Reshaping a minibinder against a nuclear transport factor 2 family protein

The binder covered a mixed surface on its target, a nuclear transport factor 2 family protein from Pseudomonadota. Loops, helices and a stretch of strand presented phenylalanines, leucines and isoleucines, interspersed with charged side chains.

Target sequence: MCKNFVRDWLGTYSTGDLDGCMASYADDAVFEDPIFGERVEGKDAIRKAFSGFFFSGVTKLRFLDWDGGPDGGAVQWEWTAKWGPDRTFLGFDASNKTFTVRGTTVLKLRAGKIVHQTDYWDARNALSQIGAI

Starting binder, 86 residues: GLQIMELVIKILQAEVAKKNGVITEKELDAVQRKISRDNKDKFKALSDEELRKYLKLQKDLPIEVVANGGKLSAETIQEKVEAAKS

In silico complex, binder last:
């Protein structure tokens, strides 16, 4: 069912399985992150964006709930990110810090593939937890 | 505000320096971390909307520097800064 697909897809972020993650996307998928006003079009462009951000070795996502069906829905998750020394997050000093924040991803699905993804999360809370603000 | 514009200009100068081989990626990261530490109160004072605009600008600057061959016009810098303020 789509709940298992969503849980497995989300799990690839935590295991660092970029190839497994990208297998869930349609070739013409779109990724949006309103925090940055970001819109990334196409599976190859999404892969590049994800490799530099979510799959850089610090992301652990905990599945909380899925409210949706075969055409899409919203998944709730908890993001824990932990850094060692001399590390930067969004241009801020993240050295030796950890944050944990909740977030939601809205998905549109077609034929078992992601065609649209929008991520919502609390960037101010994350930055506050690492002492950047 | 004007304080955020000064920080954006400083970061932009560092990005240009990195693109032109004057500093390394590690040195750029260290500059960004120092700006972060030295200006925590300024960042804390930003509204949610101002912070969001700053984060977007931070993400866009390296792309703009590469797209312009390591050079950005004063007009382009001004446009980016004004967009972050509105």
């Amino acid at each position: 069912m789509c709940k298992n697909f969503v849980r497995d897809w989300l799990g690839t972020y935590s295991t660092g399985d970029l190839d497994g993650c990208m297998a869930s996307y349609a070739d013409d998928a779109v990724f949006e992150d309103p925090i940055f006003g970001e819109r990334v079009e196409g599976k190859d462009a999404i892969r590049k964006a994800f490799s530099g951000f979510f799959f850089s070795g610090v992301t652990k996502l905990r599945f909380l709930d899925w409210d949706g069906g075969p055409d899409g829905g919203a998944v709730q998750w908890e993001w824990t990110a932990k850094w060692g020394p001399d590390r930067t997050f969004l241009g801020f000093d993240a050295s030796n810090k950890t944050f944990t924040v909740r977030g939601t991803t809205v998905l549109k699905l077609r034929a078992g593939k992601i065609v649209h993804q929008t991520d919502y999360w609390d960037a101010r809370n994350a930055l506050s937890q690492i002492g950047a603000i | 505000g004007l304080q955020i514009m000064e920080l954006v200009i400083k970061i932009l100068q560092a990005e240009v320096a990195k693109k032109n081989g004057v500093i390394t990626e590690k040195e750029l990261d260290a500059v960004q971390r120092k700006i972060s530490r030295d200006n925590k109160d300024k960042f804390k004072a930003l509204s949610d909307e101002e912070l969001r605009k700053y984060l977007k600008l931070q993400k866009d600057l390296p792309i703009e520097v590469v797209a312009n061959g390591g050079k950005l016009s004063a007009e382009t810098i001004q446009e980016k800064v004004e967009a972050a303020k509105s």

The binder met this surface with its second and third helices and the loop between them. All structures and outcomes here were computed, and none was checked by experiment. Each candidate was built from the working design, the best one so far, and compared with it.

1. Binder aspartate 48, which formed a salt bridge from the third helix to target Arg124, was changed to glutamate. The predicted verdict for binding was severe impairment. No reliable placement emerged, perhaps because the extra methylene group put the charge in a less suitable spot.

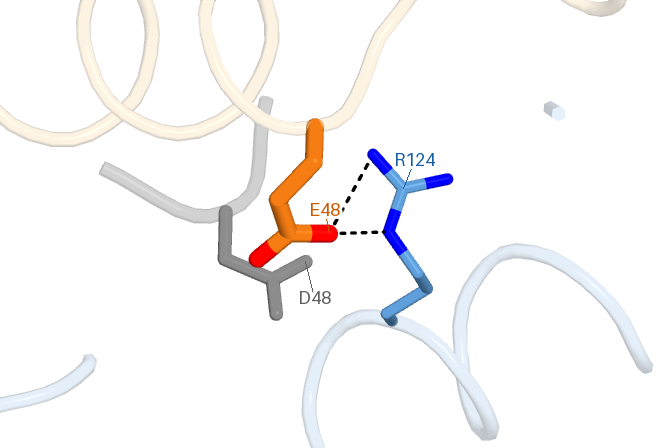
Aspartate 48 to glutamate beside target Arg124, with the old side chain gray, the new one orange and the target residue blue. Each close-up shows one of several predicted models, with close polar atoms joined by dashes; only those that persist from model to model count as bonds in the text.

2. Binder leucine 46, a loop residue whose backbone hydrogen-bonded to target Arg124, became phenylalanine. Judged against the working design, its modelled hold was far looser. The binding position became uncertain; a bulky ring may have distorted the loop that presented this backbone.

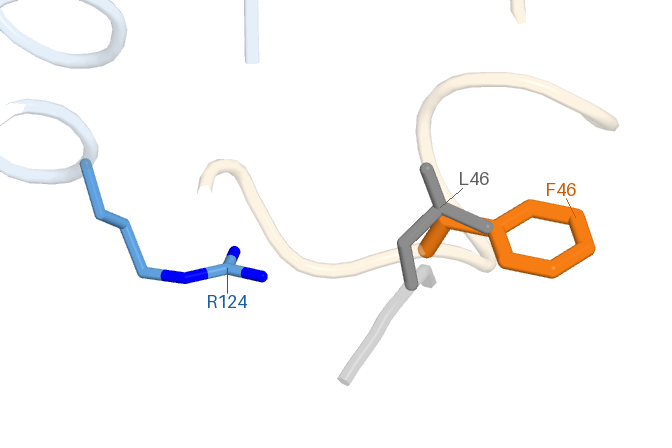
Leucine 46 to phenylalanine near target Arg124, overlaid on the earlier pose.

3. This candidate changed binder aspartate 29 to asparagine and valine 65 to leucine. Asp29, in the second helix, had grazed target Thr88, while Val65, in the third, had no lasting contact. The binder bearing both was predicted to underperform the working design badly. It found no convincing fit, which such sparse earlier contacts did not explain.

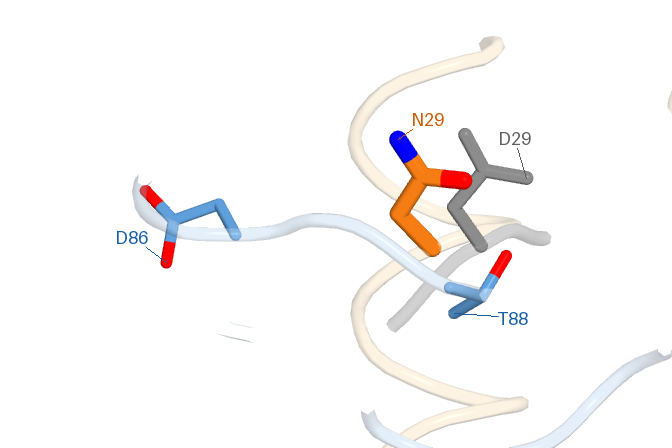
Aspartate 29 to asparagine, with target Asp86 and Thr88.

4. In the binder's second helix, lysine 40 went to methionine and lysine 44 to valine. Both had rested against target Ile133, and Lys40 also against Gly131. Computed affinity came out far behind the working design's. No dependable complex formed, suggesting that a nonpolar neighbor did not make the lysines' charge or reach dispensable.

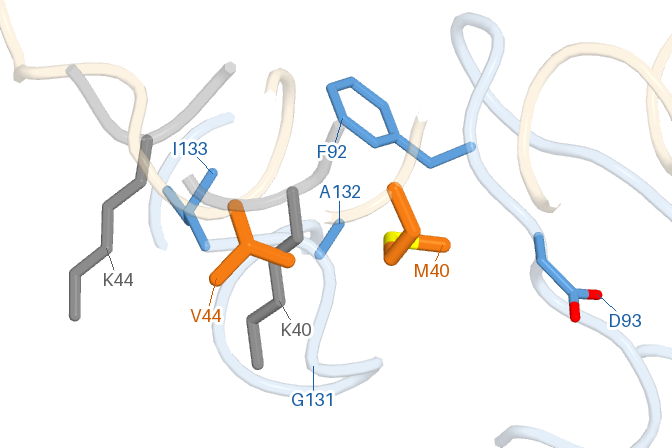
Lysine 40 to methionine and lysine 44 to valine, with target Phe92, Gly131 and Ile133.

5. Binder serine 36 became glycine, and lysine 40 became glutamate. Ser36 had touched target Phe92 and hydrogen-bonded to the backbone of Asp93; Lys40 had met target Gly131 and Ile133. With both in place, predicted engagement was much worse. The docking was unresolved, and the lost hydroxyl, a floppier helix or the reversed charge could each have contributed.

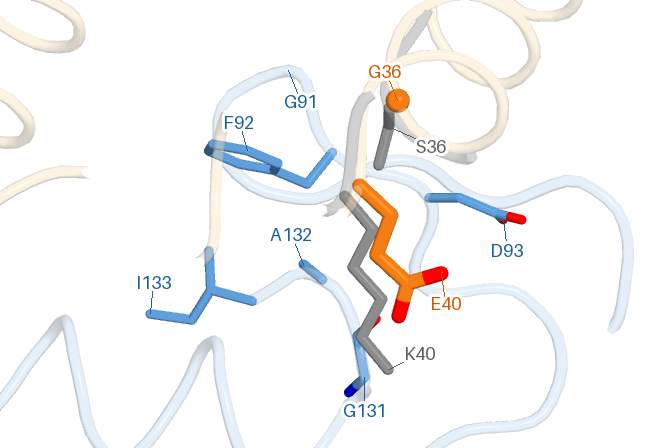
Serine 36 to glycine and lysine 40 to glutamate, overlaid on the earlier pose beside target Phe92, Asp93 and Ile133.

6. The next substitutions were binder phenylalanine 43 to tyrosine and lysine 56 to isoleucine. Phe43 had leaned on target Phe92, and Lys56 on target Phe36 and Gly37. Once they were introduced, the computed verdict was a large impairment. No trustworthy arrangement remained. Burying a hydroxyl or putting a beta-branched residue in a helix might have been costly.

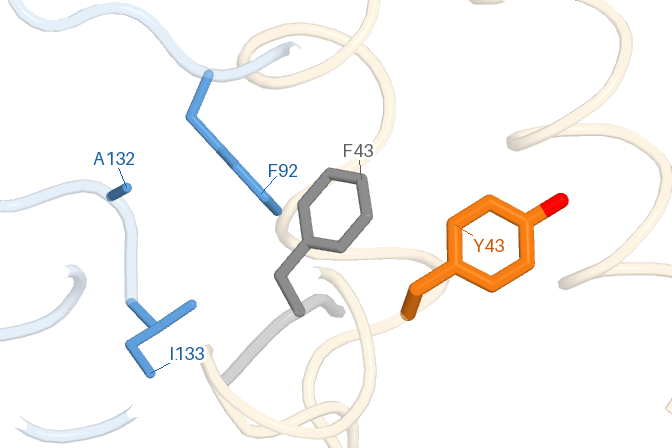
Phenylalanine 43 to tyrosine, overlaid on the earlier pose with target Phe92, Ala132 and Ile133.

7. Binder phenylalanine 43 went to isoleucine and lysine 44 to phenylalanine, replacing partners of target Phe92 and Ile133, respectively. The predicted grip was much looser than the working design's. The binder had no clear seat, possibly because a ring at 44 could not stand in for one at 43.

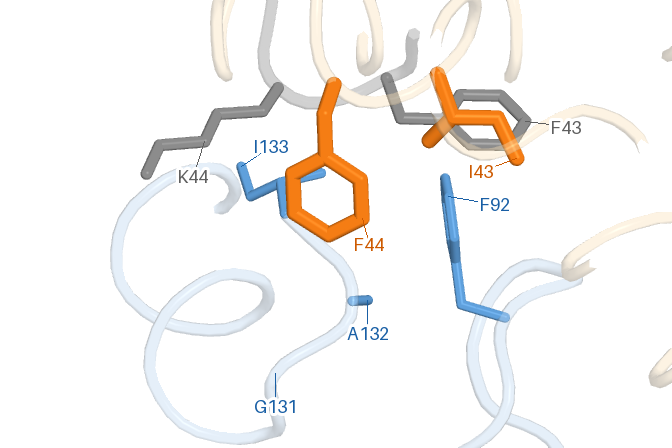
Phenylalanine 43 to isoleucine and lysine 44 to phenylalanine, overlaid on the earlier pose near target Phe92 and Ile133.

8. Binder aspartate 29, which brushed target Thr88, became histidine, while arginine 52, which lay against target Ile35, became glutamate. This candidate greatly underperformed the working design in the predictions. Its placement was doubtful. Shortening residue 52 and reversing its charge was a plausible cause, though the histidine could not be cleared.

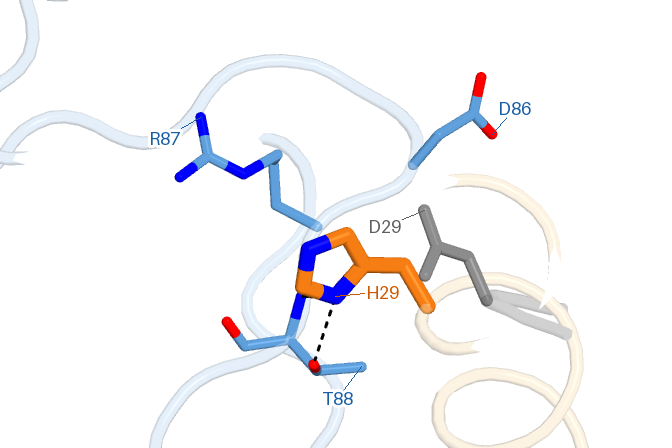
Aspartate 29 to histidine, with target Asp86, Arg87 and Thr88.

9. Alanine 14 in the binder's first helix became leucine, and aspartate 41 in the second became alanine. Neither had touched the target consistently. Predicted affinity came out ahead, and both substitutions entered the working design. The new residues made no steady contact either, and binder Arg33 lost its hydrogen bond to the backbone of target Asp86. Contacts therefore did not explain the gain; better internal packing or alanine's preference for helices may have steadied the binder.

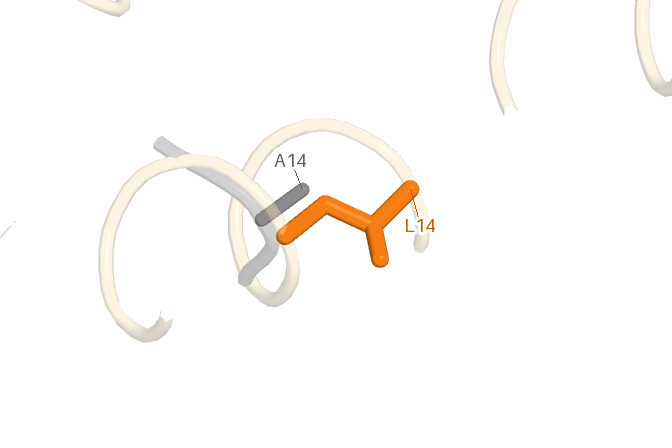
Alanine 14 to leucine, with no target residue near enough to draw.

10. Binder arginine 33, lying against target Asp86 and Asp93, was changed to lysine, and arginine 52, against target Ile35, to alanine. With these in place, modelled engagement was far worse than for the new working design. No credible complex appeared. Lysine may have matched the aspartates less well, while alanine probably lacked the reach needed at 52.

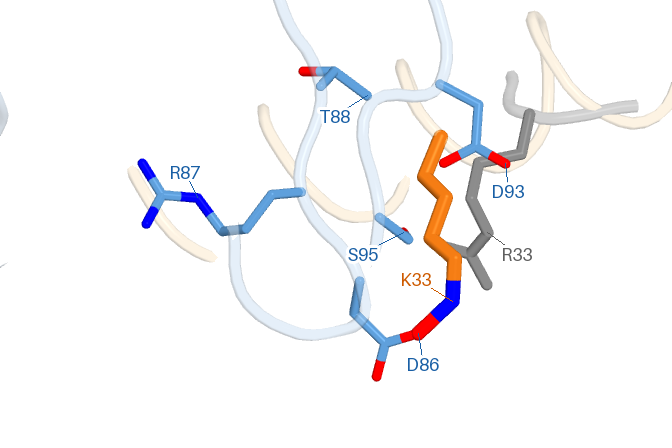
Arginine 33 to lysine, with target Asp86, Asp93 and Ser95.

11. Binder arginine 52, the partner of target Ile35, was changed alone to lysine. The verdict for predicted binding was marked impairment. Yet Lys52 still touched Ile35 and added a hydrogen bond to the backbone of target Pro34. The contacts left the loss unexplained, but positive charge alone was apparently not enough here.

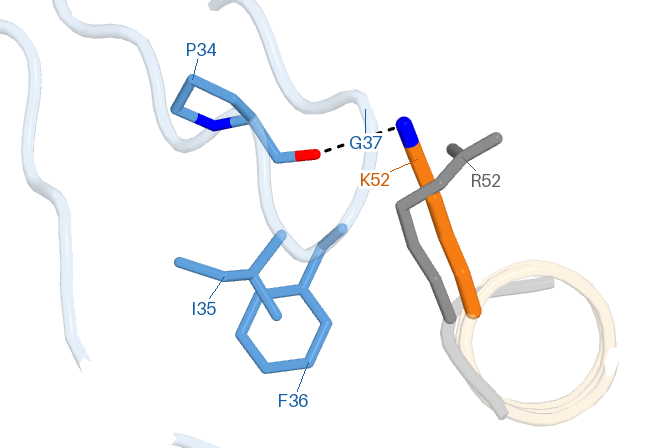
Arginine 52 to lysine, with target Pro34, Ile35, Phe36 and Gly37.

12. Binder aspartate 48 to glutamate was tried again, now alongside Leu14 and Ala41, replacing the salt-bridge partner of target Arg124. Judged against the working design, the computed hold was looser. Glu48 kept the bridge, and binder Arg33 regained its hydrogen bond to the backbone of target Asp86. Losses in both backgrounds suggested that the shorter acid fitted better.

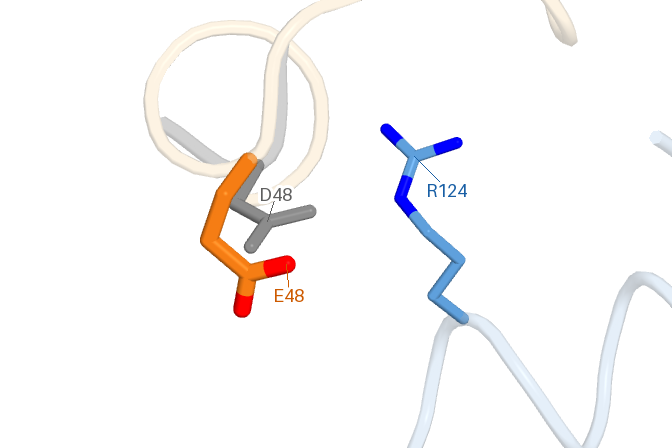
Aspartate 48 to glutamate, with target Arg124.

13. In the binder's third helix, tyrosine 54 became phenylalanine and lysine 56 became isoleucine. They had contacted target Phe92 and Phe36, respectively. The resulting binder was predicted to fall far short of the working design. It could not be placed reliably. Ile56, shared with candidate 6, was a suspect, but was never tested alone, and the tyrosine hydroxyl might also have mattered.

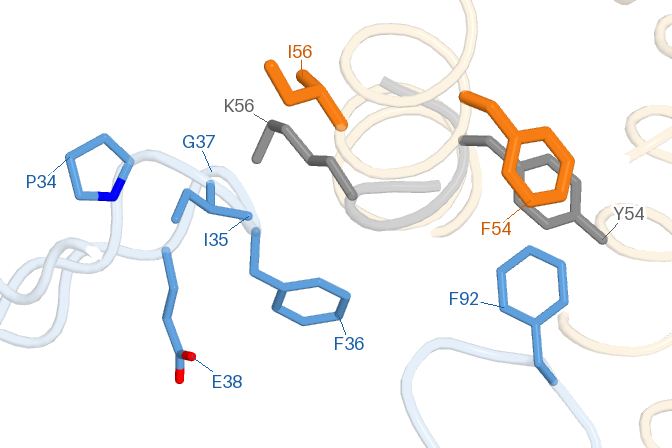
Tyrosine 54 to phenylalanine and lysine 56 to isoleucine, with target Phe36, Gly37 and Phe92.

14. Binder arginine 33 went to lysine and lysine 59 to glycine. Arg33 had met target Asp86 and Asp93; Lys59 had touched target Phe36 and formed a salt bridge with Glu38. Expected affinity came out far behind. The bound geometry was unclear. Glycine could supply neither packing nor charge and may have weakened the helix, though its effect was not separated from that of Lys33.

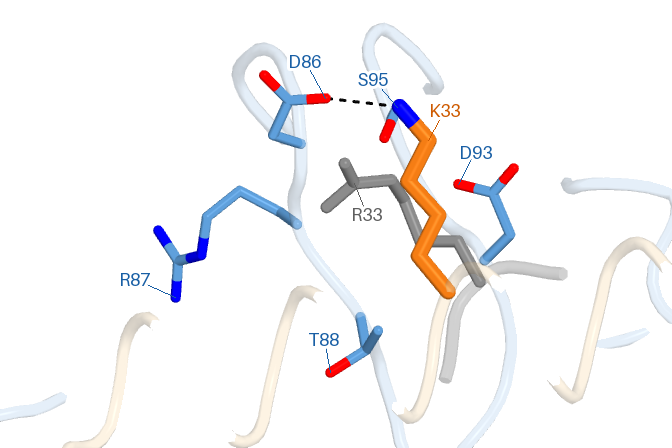
Arginine 33 to lysine beside target Asp86, Thr88 and Asp93.

15. Binder aspartate 48 to glutamate was paired with arginine 52 to proline, altering the partners of target Arg124 and Ile35. With this pair, the target was predicted to be engaged much less well. No definite binding mode survived. Since Glu48 alone had cost less in this background, proline probably added damage by disrupting the third helix or removing the arginine.

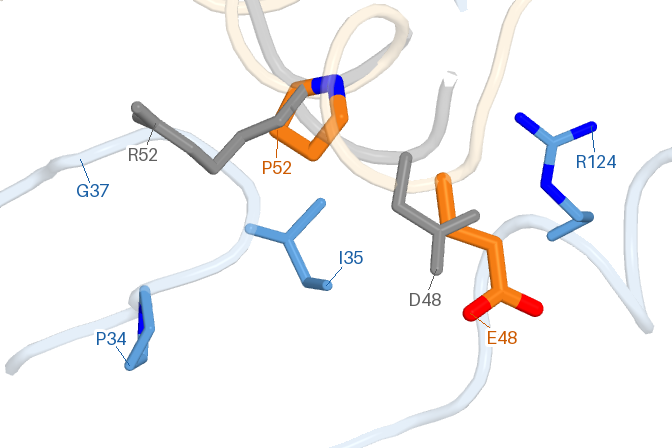
Aspartate 48 to glutamate and arginine 52 to proline, overlaid on the earlier pose with target Ile35 and Arg124.

16. Binder aspartate 29, still only skimming target Thr88, was changed to valine. The predicted verdict was improvement, and Val29 was carried forward. It nestled against target Asp86 and Arg87. Binder Gln32 gained a hydrogen bond to target Thr88, and binder Arg33 gained a salt bridge to target Asp93 and a hydrogen bond to Ser95, although binder Lys40 lost its packing against target Gly131. Removing an acid near Asp86 may have eased repulsion while adding nonpolar contact. Asparagine and histidine had also removed that charge, but their accompanying substitutions prevented a fair comparison.

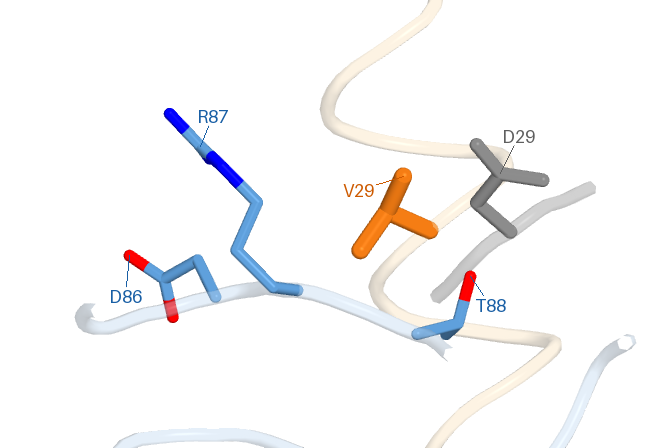
Aspartate 29 to valine, with target Asp86, Arg87 and Thr88.

17. Binder isoleucine 23, in a strand, became leucine, and proline 62, in the third helix, became glycine. Neither had kept contact with the target. Against the working design, the modelled hold was far firmer, and both were retained. Leu23 made no steady contact and Gly62 only grazed target Gly52, but binder Ile63 now pressed against target Lys48 and Ala49. Binder Gln32 picked up packing with target Gly91, while Val29 lost its contact with target Asp86. Removing proline may have let the helix settle against the target, though neither substitution was tested alone.

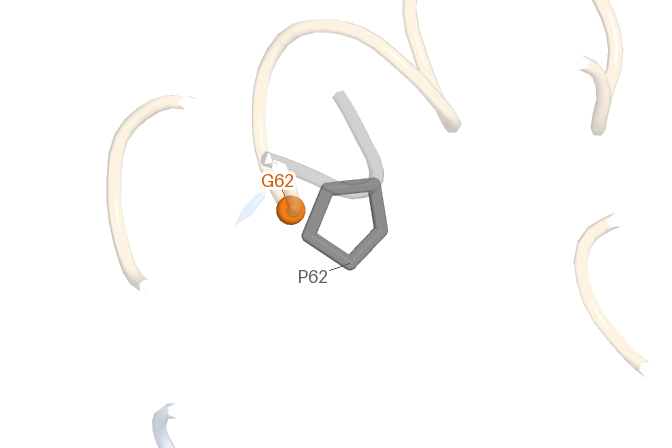
Proline 62 to glycine, with the old binder overlaid on the new pose and no target residue near enough to draw.

The best design overall was candidate 17, carrying Leu14, Leu23, Val29, Ala41 and Gly62. It was predicted to bind far better than the starting design, with a confidently modelled interface.

Final binder: GLQIMELVIKILQLEVAKKNGVLTEKELVAVQRKISRDNKAKFKALSDEELRKYLKLQKDLGIEVVANGGKLSAETIQEKVEAAKS

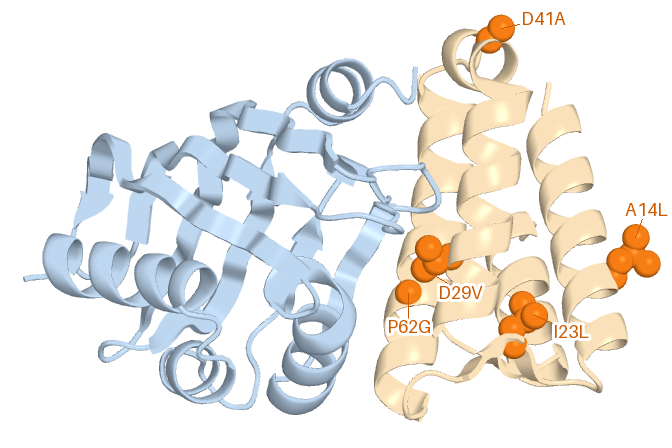
The final complex, with the target pale blue, the binder pale orange and side chains that differ from the start as orange spheres.

Along the binder's second helix, the predictions favored polar partners for the target's acidic loop: Gln32 for Thr88, Arg33 for Asp86 and Asp93, and Ser36 for the Asp93 backbone, with nonpolar Val29 at the edge. Long lysines at binder positions 40 and 44 met target Ile133. Aromatic binder residues Phe43 and Tyr54 covered target Phe92, while binder Leu51 and Leu55 covered target Leu127, Phe36 and Leu90.

Target Arg124 was best served by the binder's loop backbone and a short acid at 48. Further along the third helix, the favored design kept arginine at 52 and lysines at 56 and 59 against target Phe36, with Lys59 bridging to target Glu38. Binder Ile63 and Glu64 offered packing and opposite charge to target Lys48.

The predictions argued against even conservative swaps at binder positions 48 and 52, and against every tested pair that altered an established contact. They favored keeping that core and exploring positions with little or no target contact, where every gain arose, although not every such change helped.